Side-chain swaps in a minibinder against a bacterial SgcJ/EcaC family oxidoreductase

Target oxidoreductase: MLDEKTAIENLYAENVAALIAGDVAALARFYTHDAIQFPPGAPPLVGWDAIRSSLEHELDGIALDATVEIVEVVIAGDWAYARGHYHTAVIPQAGGRRTVTTGSWLDILKRQADGSWKISRSAWSSYEPAEEAT

Starting binder, 85 residues: SKALFSWKTVNKLVDALIKYVVRNSEKLTVEDIDKIIDLFDFLAEEINLNMEEESEEEKEQGEVYLSRIRRMKEYAEFLKKKKEQ

Modelled complex:
Amino acid sequence: MLDEKTAIENLYAENVAALIAGDVAALARFYTHDAIQFPPGAPPLVGWDAIRSSLEHELDGIALDATVEIVEVVIAGDWAYARGHYHTAVIPQAGGRRTVTTGSWLDILKRQADGSWKISRSAWSSYEPAEEAT
Amino acid sequence: SKALFSWKTVNKLVDALIKYVVRNSEKLTVEDIDKIIDLFDFLAEEINLNMEEESEEEKEQGEVYLSRIRRMKEYAEFLKKKKEQ
């Protein structure tokens, strides 16, 4: 059995792979059903249905690469937080200019009844403008 | 030398292979994963060959897809380690 910090690190490795695949259905397993995302400059996405709809929209017709650097994981009973940095590159599959964003993220995670971890709250900020800024 | 496939075709093959790996990760054997890595290497070479003859915009496509292949090969190594525990 892997320790709790390693389990959380593995969750992010699998989450990033599913994101790169653009597999929105596969992303569902990483979030609680009542999860909330706090995207920069936009209203919160409340609940998995809102998050799924946003992901389906954002990933449609694009190819994505992403890395996630974990800087800190802190576990307190059935709750944890993780934070770090991200780098994404997005390009339209039909052709067009690449958009690169970097920034910081902070997630709050909840241990599930089956012992797995899921993201309950996720917030991030961008150091660079979104794809439309150039 | 010249690539066997156009950049659009290679990109579609990369997309399909990435989805296949992620969707089948639990049932792939270490031997299967090694073959998948070899196929990613073939597709990366096709991308490199295409980029030698492409515009700057088309080179950006290649660079993103090479980076995606790199990430997926890292994920493939992660999967092998999990299966060998």

The site on the target has a helical face carrying Glu14, Ala17, Ile20 and Ala21, a strand segment from Ala63 to Thr67, and a stretch leading from Ile91 into a loop with Arg97 and Arg98. The binder meets it with helices 1 and 3.

All structures here are computed, and each effect comes from comparing predicted interfaces, with nothing measured. Each round makes its swaps in the parent sequence, the best design so far.

1. The binder takes arginine in place of Lys81, a helix 3 residue with no stable target contact. The prediction flags a possible affinity gain. Arg81 keeps the positive charge and makes no lasting contact either, so the contacts do not explain the gain. The swap is carried forward.

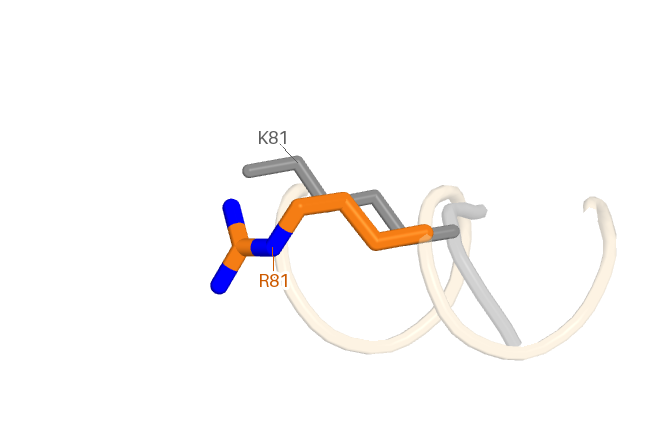
Arginine in place of Lys81, with the old side chain gray and the new one orange; target residues, blue in other close-ups, are too distant to appear. Throughout, dashed lines are the polar contacts of just the one model drawn; the discussion ignores those that don't recur across predictions.

2. Asparagine goes in place of Arg71, which reaches from helix 3 to lie against target Ile20 and Thr67 and form a salt bridge with Asp65. This variant is predicted to be a stronger binder than the parent sequence. Asn71 hydrogen-bonds to Asp65. Binder Met72 now touches target Ala17 and binder Glu60 rests against target Arg98, while binder Ser67 loses its packing against Asp65. A shorter polar side chain may let the helix settle more favorably. Asn71 is kept.

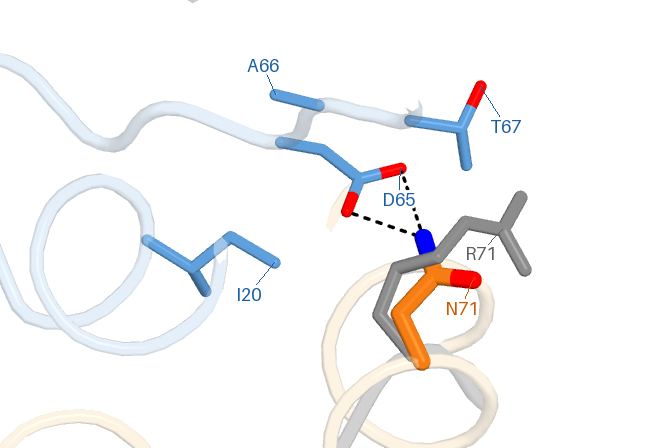
Asparagine in place of Arg71, with target Ile20, Asp65, Ala66 and Thr67.

3. This round puts phenylalanine in place of Met51, in helix 2 and without a steady partner on the target. Binding would probably be compromised, according to the model. Phe51 also stays off the target, and binder Tyr65 gains contact with target Ile91; neither observation accounts for the loss. Met51 stays.

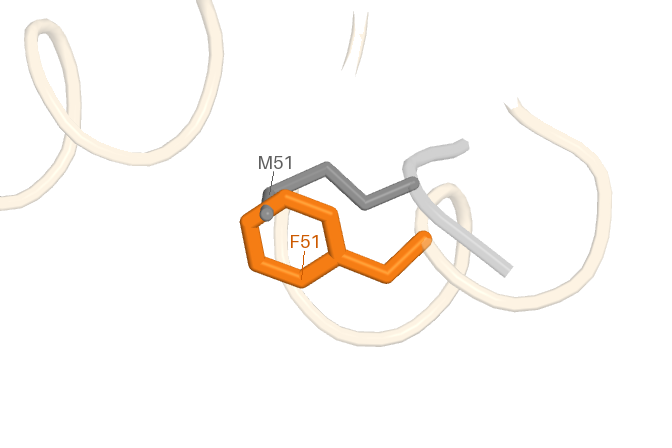
Phenylalanine in place of Met51, with no target residue near enough to draw.

4. Glutamine goes in place of Glu60 in helix 3. The glutamate lies against target Arg97 and Arg98, forming a salt bridge with the former and a hydrogen bond to the backbone of the latter. Predicted binding trails far behind that of the parent sequence. Gln60 keeps the Arg98 contacts but loses Arg97. Elsewhere, binder Tyr75 loses its hydrogen bond to target Glu14, and binder Arg68 gains packing against target Ile20. Glutamine is similar in size but neutral, so the missing charge is the likely cause. Glu60 is retained.

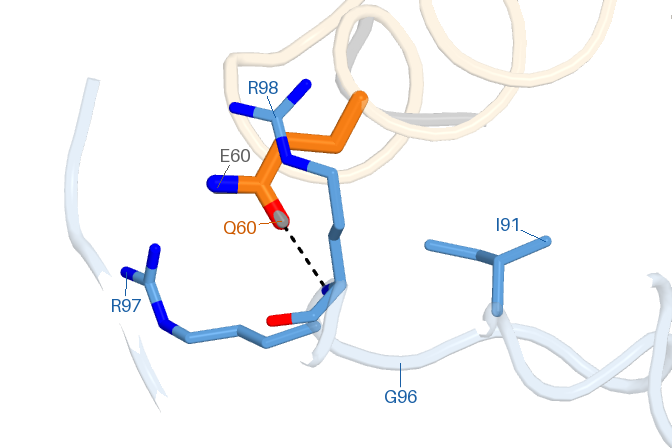
Glutamine in place of Glu60, with target Ile91, Gly96, Arg97 and Arg98.

5. Next is threonine in place of Lys19, a helix 1 residue resting on target Ala21. The computed effect on binding is strongly unfavorable. The variant cannot be placed reliably on the target, so its contacts are unknown. Short, beta-branched threonine may lack the reach of lysine or unsettle the helix. The swap is dropped.

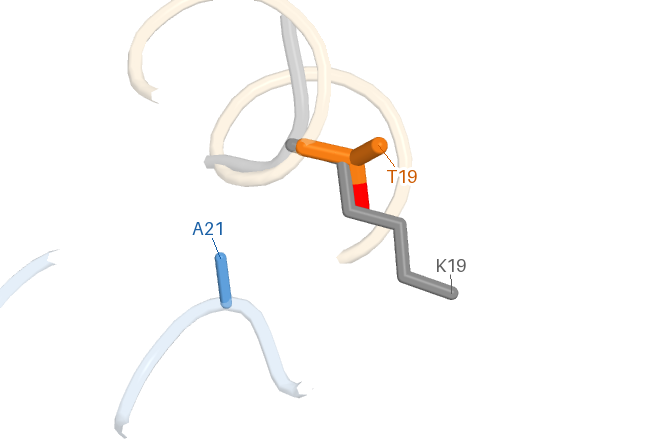
Threonine in place of Lys19, overlaid on the parent pose beside target Ala21.

6. Isoleucine goes in place of Tyr75, which sits in helix 3, covers target Glu14 and Ala17, and hydrogen-bonds to Glu14. As far as predicted binding goes, the swap is highly detrimental. No trustworthy bound arrangement emerges. Isoleucine is hydrophobic but has neither a flat ring nor a hydroxyl, and either may matter here. Tyr75 stays.

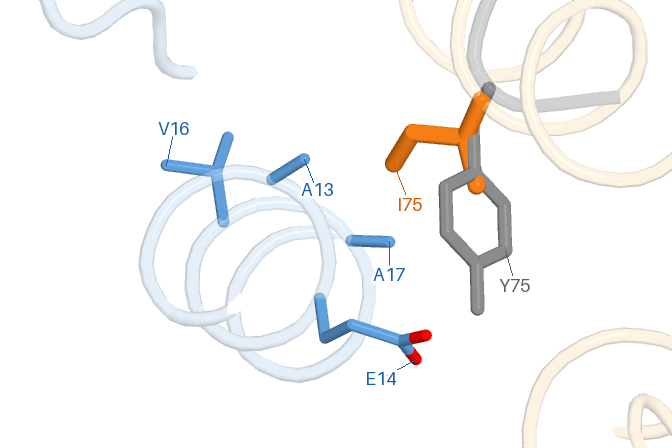
Isoleucine in place of Tyr75, overlaid on the parent pose with target Ala13, Glu14, Val16 and Ala17.

7. The binder takes aspartate in place of both Glu31, in helix 2 with no regular target contact, and Glu60, the partner of target Arg97 and Arg98. The prediction flags a possible affinity loss. Asp31 stays off the target, while Asp60 keeps the glutamate's contacts and adds a salt bridge to Arg98. These contacts do not explain the loss, and this round cannot assign it to either swap. Neither is kept.

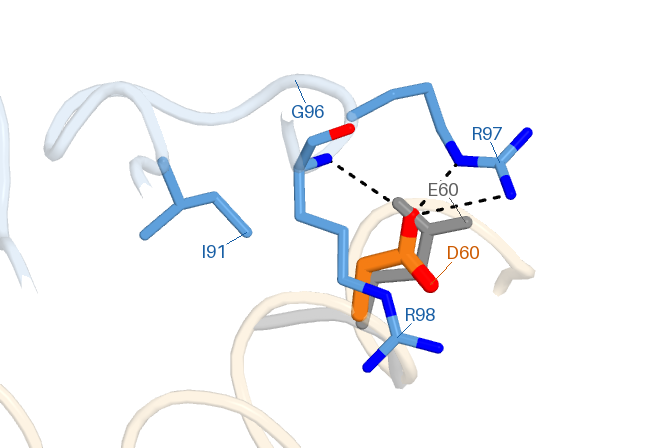
Aspartate in place of Glu60, with target Ile91, Gly96, Arg97 and Arg98.

8. Leucine in place of Glu60 comes with glutamine in place of Arg68, both in helix 3. Glu60 engages the target's loop arginines; Arg68 lies along target Ala63, Leu64 and Asp65 and hydrogen-bonds to the backbone of Ile20 and Leu64. The variant is predicted to be a much weaker binder than the parent sequence. Its position on the target is uncertain. Leucine cannot form a salt bridge, and glutamine may be too short to span the backbone sites, so either could contribute. Both are discarded.

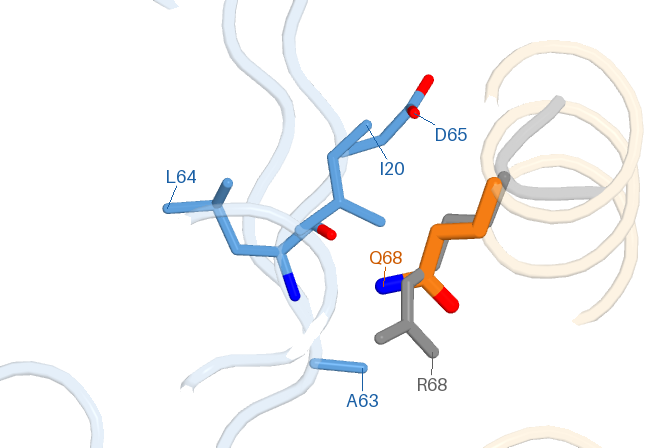
Glutamine in place of Arg68, overlaid on the parent pose with target Ile20, Ala63, Leu64 and Asp65.

9. Lysine goes in place of Leu13, in helix 1 with no stable target contact, and aspartate in place of Glu57, which touches target Arg97 from helix 3. The model suggests that binding would probably be improved. Lys13 finds no steady partner, Asp57 rests against target Gly96 instead of Arg97, and binder Arg68 gains packing against target Ile20. The shorter acid may fit the loop better, or the lysine may act indirectly; their effects cannot be separated. Both enter the parent sequence.

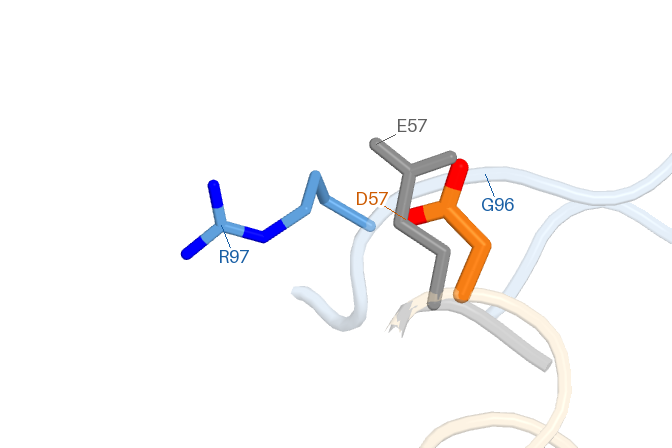
Aspartate in place of Glu57, with target Gly96 and Arg97.

10. This round pairs threonine in place of Ser55, a loop residue off the interface, with aspartate in place of Glu60, which bonds to target Arg97 and the backbone of Arg98. Predicted binding resembles that of the parent sequence. Thr55 makes no lasting contact. Asp60 keeps those bonds, lies against both arginines and adds a salt bridge to Arg98, a reminder that extra contacts need not mean a better design. Neither swap is adopted.

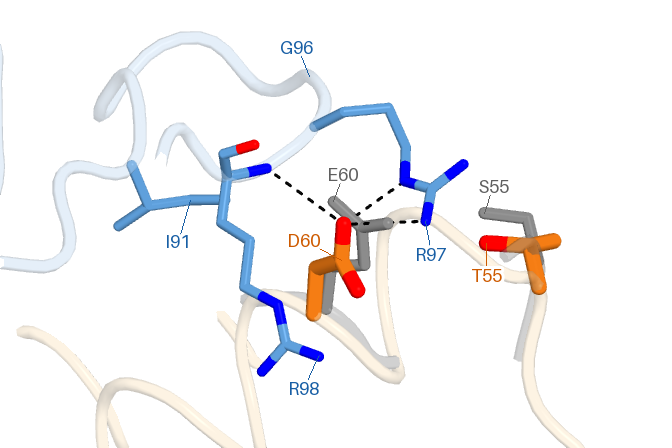
Aspartate in place of Glu60 and threonine in place of Ser55, with target Ile91, Gly96, Arg97 and Arg98.

11. Aspartate in place of Glu60 now comes alone, facing the same target arginines. The computed effect on binding is about nil. Asp60 again forms salt bridges with Arg97 and Arg98 and keeps the backbone hydrogen bond. Set beside round 4, this suggests that negative charge matters more here than length. The parent sequence keeps Glu60.

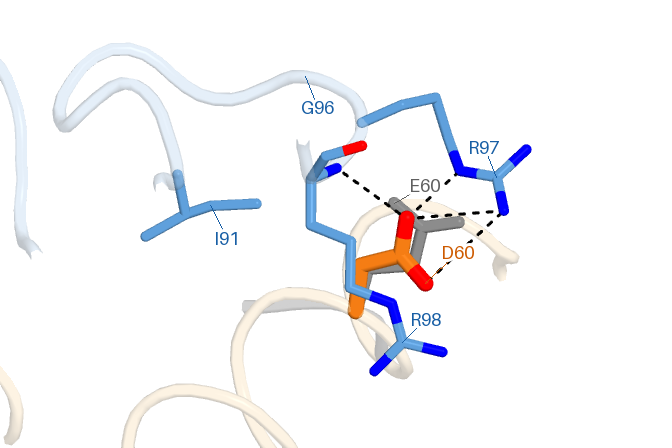
Aspartate in place of Glu60, beside target Ile91, Gly96, Arg97 and Arg98.

12. Aspartate goes in place of Glu53, a binder loop residue with no consistent target contact. For predicted binding, the swap is essentially neutral. Asp53 is likewise unengaged, and shortening an acid off the interface probably changes little. Glu53 remains.

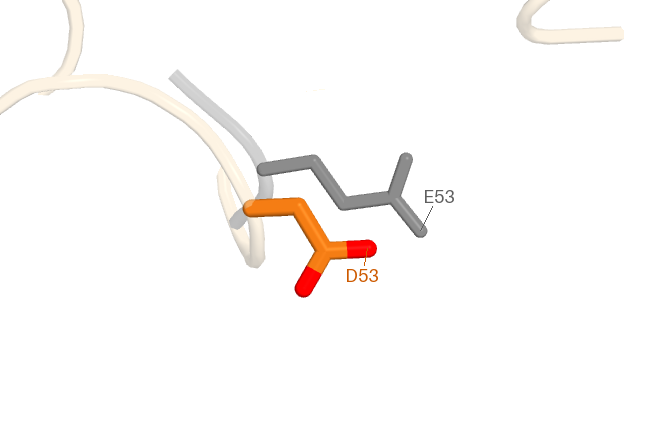
Aspartate in place of Glu53, with no target residue close enough to show.

13. Helix 3 takes histidine in place of Glu63, which forms a salt bridge with target Arg98, and glutamine in place of Arg68, which touches target Ile20 and the strand from Ala63 to Asp65. The prediction flags a possible large affinity loss. The model yields no dependable complex. Glutamine at 68 is shared with round 8, which casts suspicion on losing the arginine's backbone hydrogen bonds. However, both rounds also remove an acid facing the target's loop, so the cause is unresolved. Both swaps are dropped.

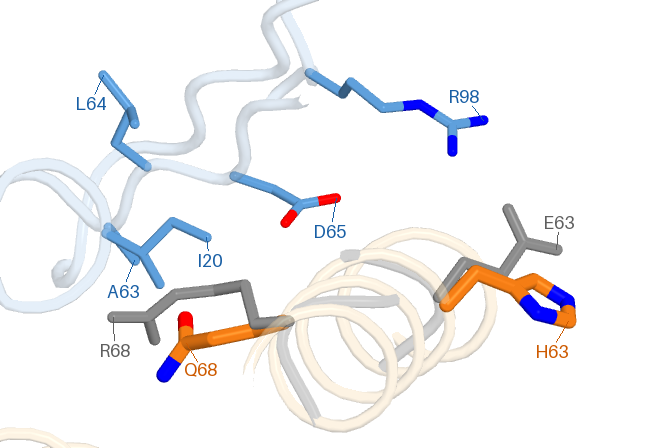
Glutamine in place of Arg68 and histidine in place of Glu63, overlaid on the parent pose with target Ile20, Ala63, Leu64, Asp65 and Arg98.

14. Also in helix 3, leucine goes in place of Gln61, which leans on target Ile91, and serine in place of Asn71, which hydrogen-bonds to target Asp65. The variant is predicted to be about as effective a binder as the parent sequence. Both new residues preserve those contacts, which may be why the pair is tolerated. Binder Val64 and Ser67 gain packing against target Ala63 and Asp65 respectively, while binder Lys19 and Asp57 lose theirs against target Ala21 and Gly96. The pair is not kept.

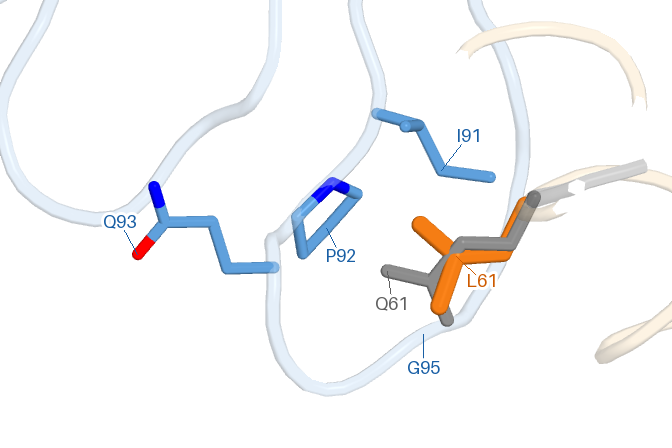
Leucine in place of Gln61, with target Ile91, Pro92, Gln93 and Gly95.

15. Aspartate in place of Glu31, off the interface in helix 2, is tested alone. Binding is expected to be largely untouched. Asp31 makes no steady contact. Each swap from round 7 thus looks neutral singly, so that earlier loss may reflect their combination or the different parent sequence. Glu31 stays.

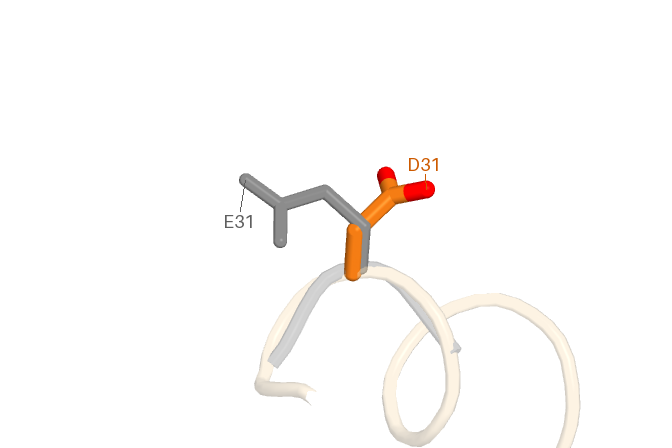
Aspartate in place of Glu31, with no target residue within drawing range.

16. Glutamine goes in place of Arg23, which forms a salt bridge from binder helix 1 to target Asp23. Modelled binding resembles that of the parent sequence. Gln23 only grazes the aspartate, suggesting that this salt bridge contributes little. Arg23 is retained.

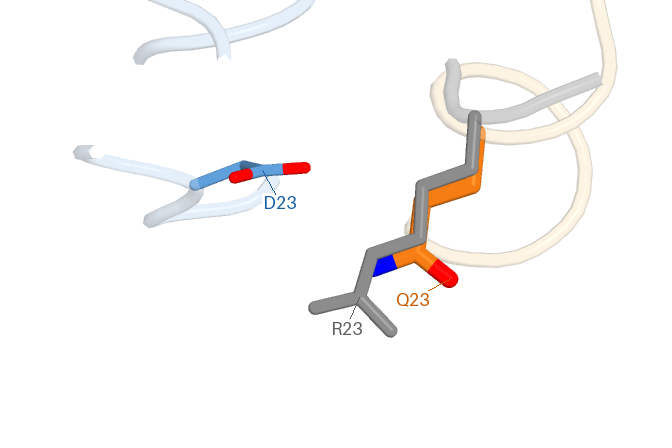
Glutamine in place of binder Arg23, with target Asp23.

The best design overall carries Lys13, Asp57, Asn71 and Arg81, and is predicted to bind far better than the starting binder, with a confidently modelled interface.

Final binder: SKALFSWKTVNKKVDALIKYVVRNSEKLTVEDIDKIIDLFDFLAEEINLNMEEESEDEKEQGEVYLSRIRNMKEYAEFLKRKKEQ

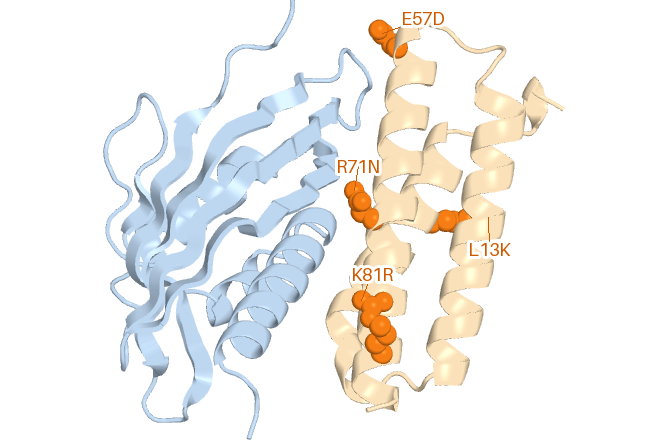
The whole final complex, with the target pale blue, the binder pale orange and side chains that differ from the start as orange spheres.

The predictions favor a binder that covers the target's helical face with nonpolar and aromatic side chains: Ile18, Val22, Met72, Tyr75 and Phe78, with Lys19 alongside and Lys82 pairing with target Glu14. At the target's strand, they favor a short hydrogen-bonding residue at binder position 71, where asparagine outperforms arginine and serine is tolerated in a paired swap. Binder Arg68 reaches the target backbone there and is probably worth preserving. Facing target Arg97 and Arg98, they favor an acid at binder position 60, accompanied by Glu63, while binder Gln61 and Val64 cover target Ile91.

The predictions argue against neutralizing binder position 60, and against threonine at 19, isoleucine at 75, phenylalanine at 51, or losing Arg68 together with Glu60 or Glu63. Positions off the interface also deserve attention, since arginine at 81 is favored without any steady target contact.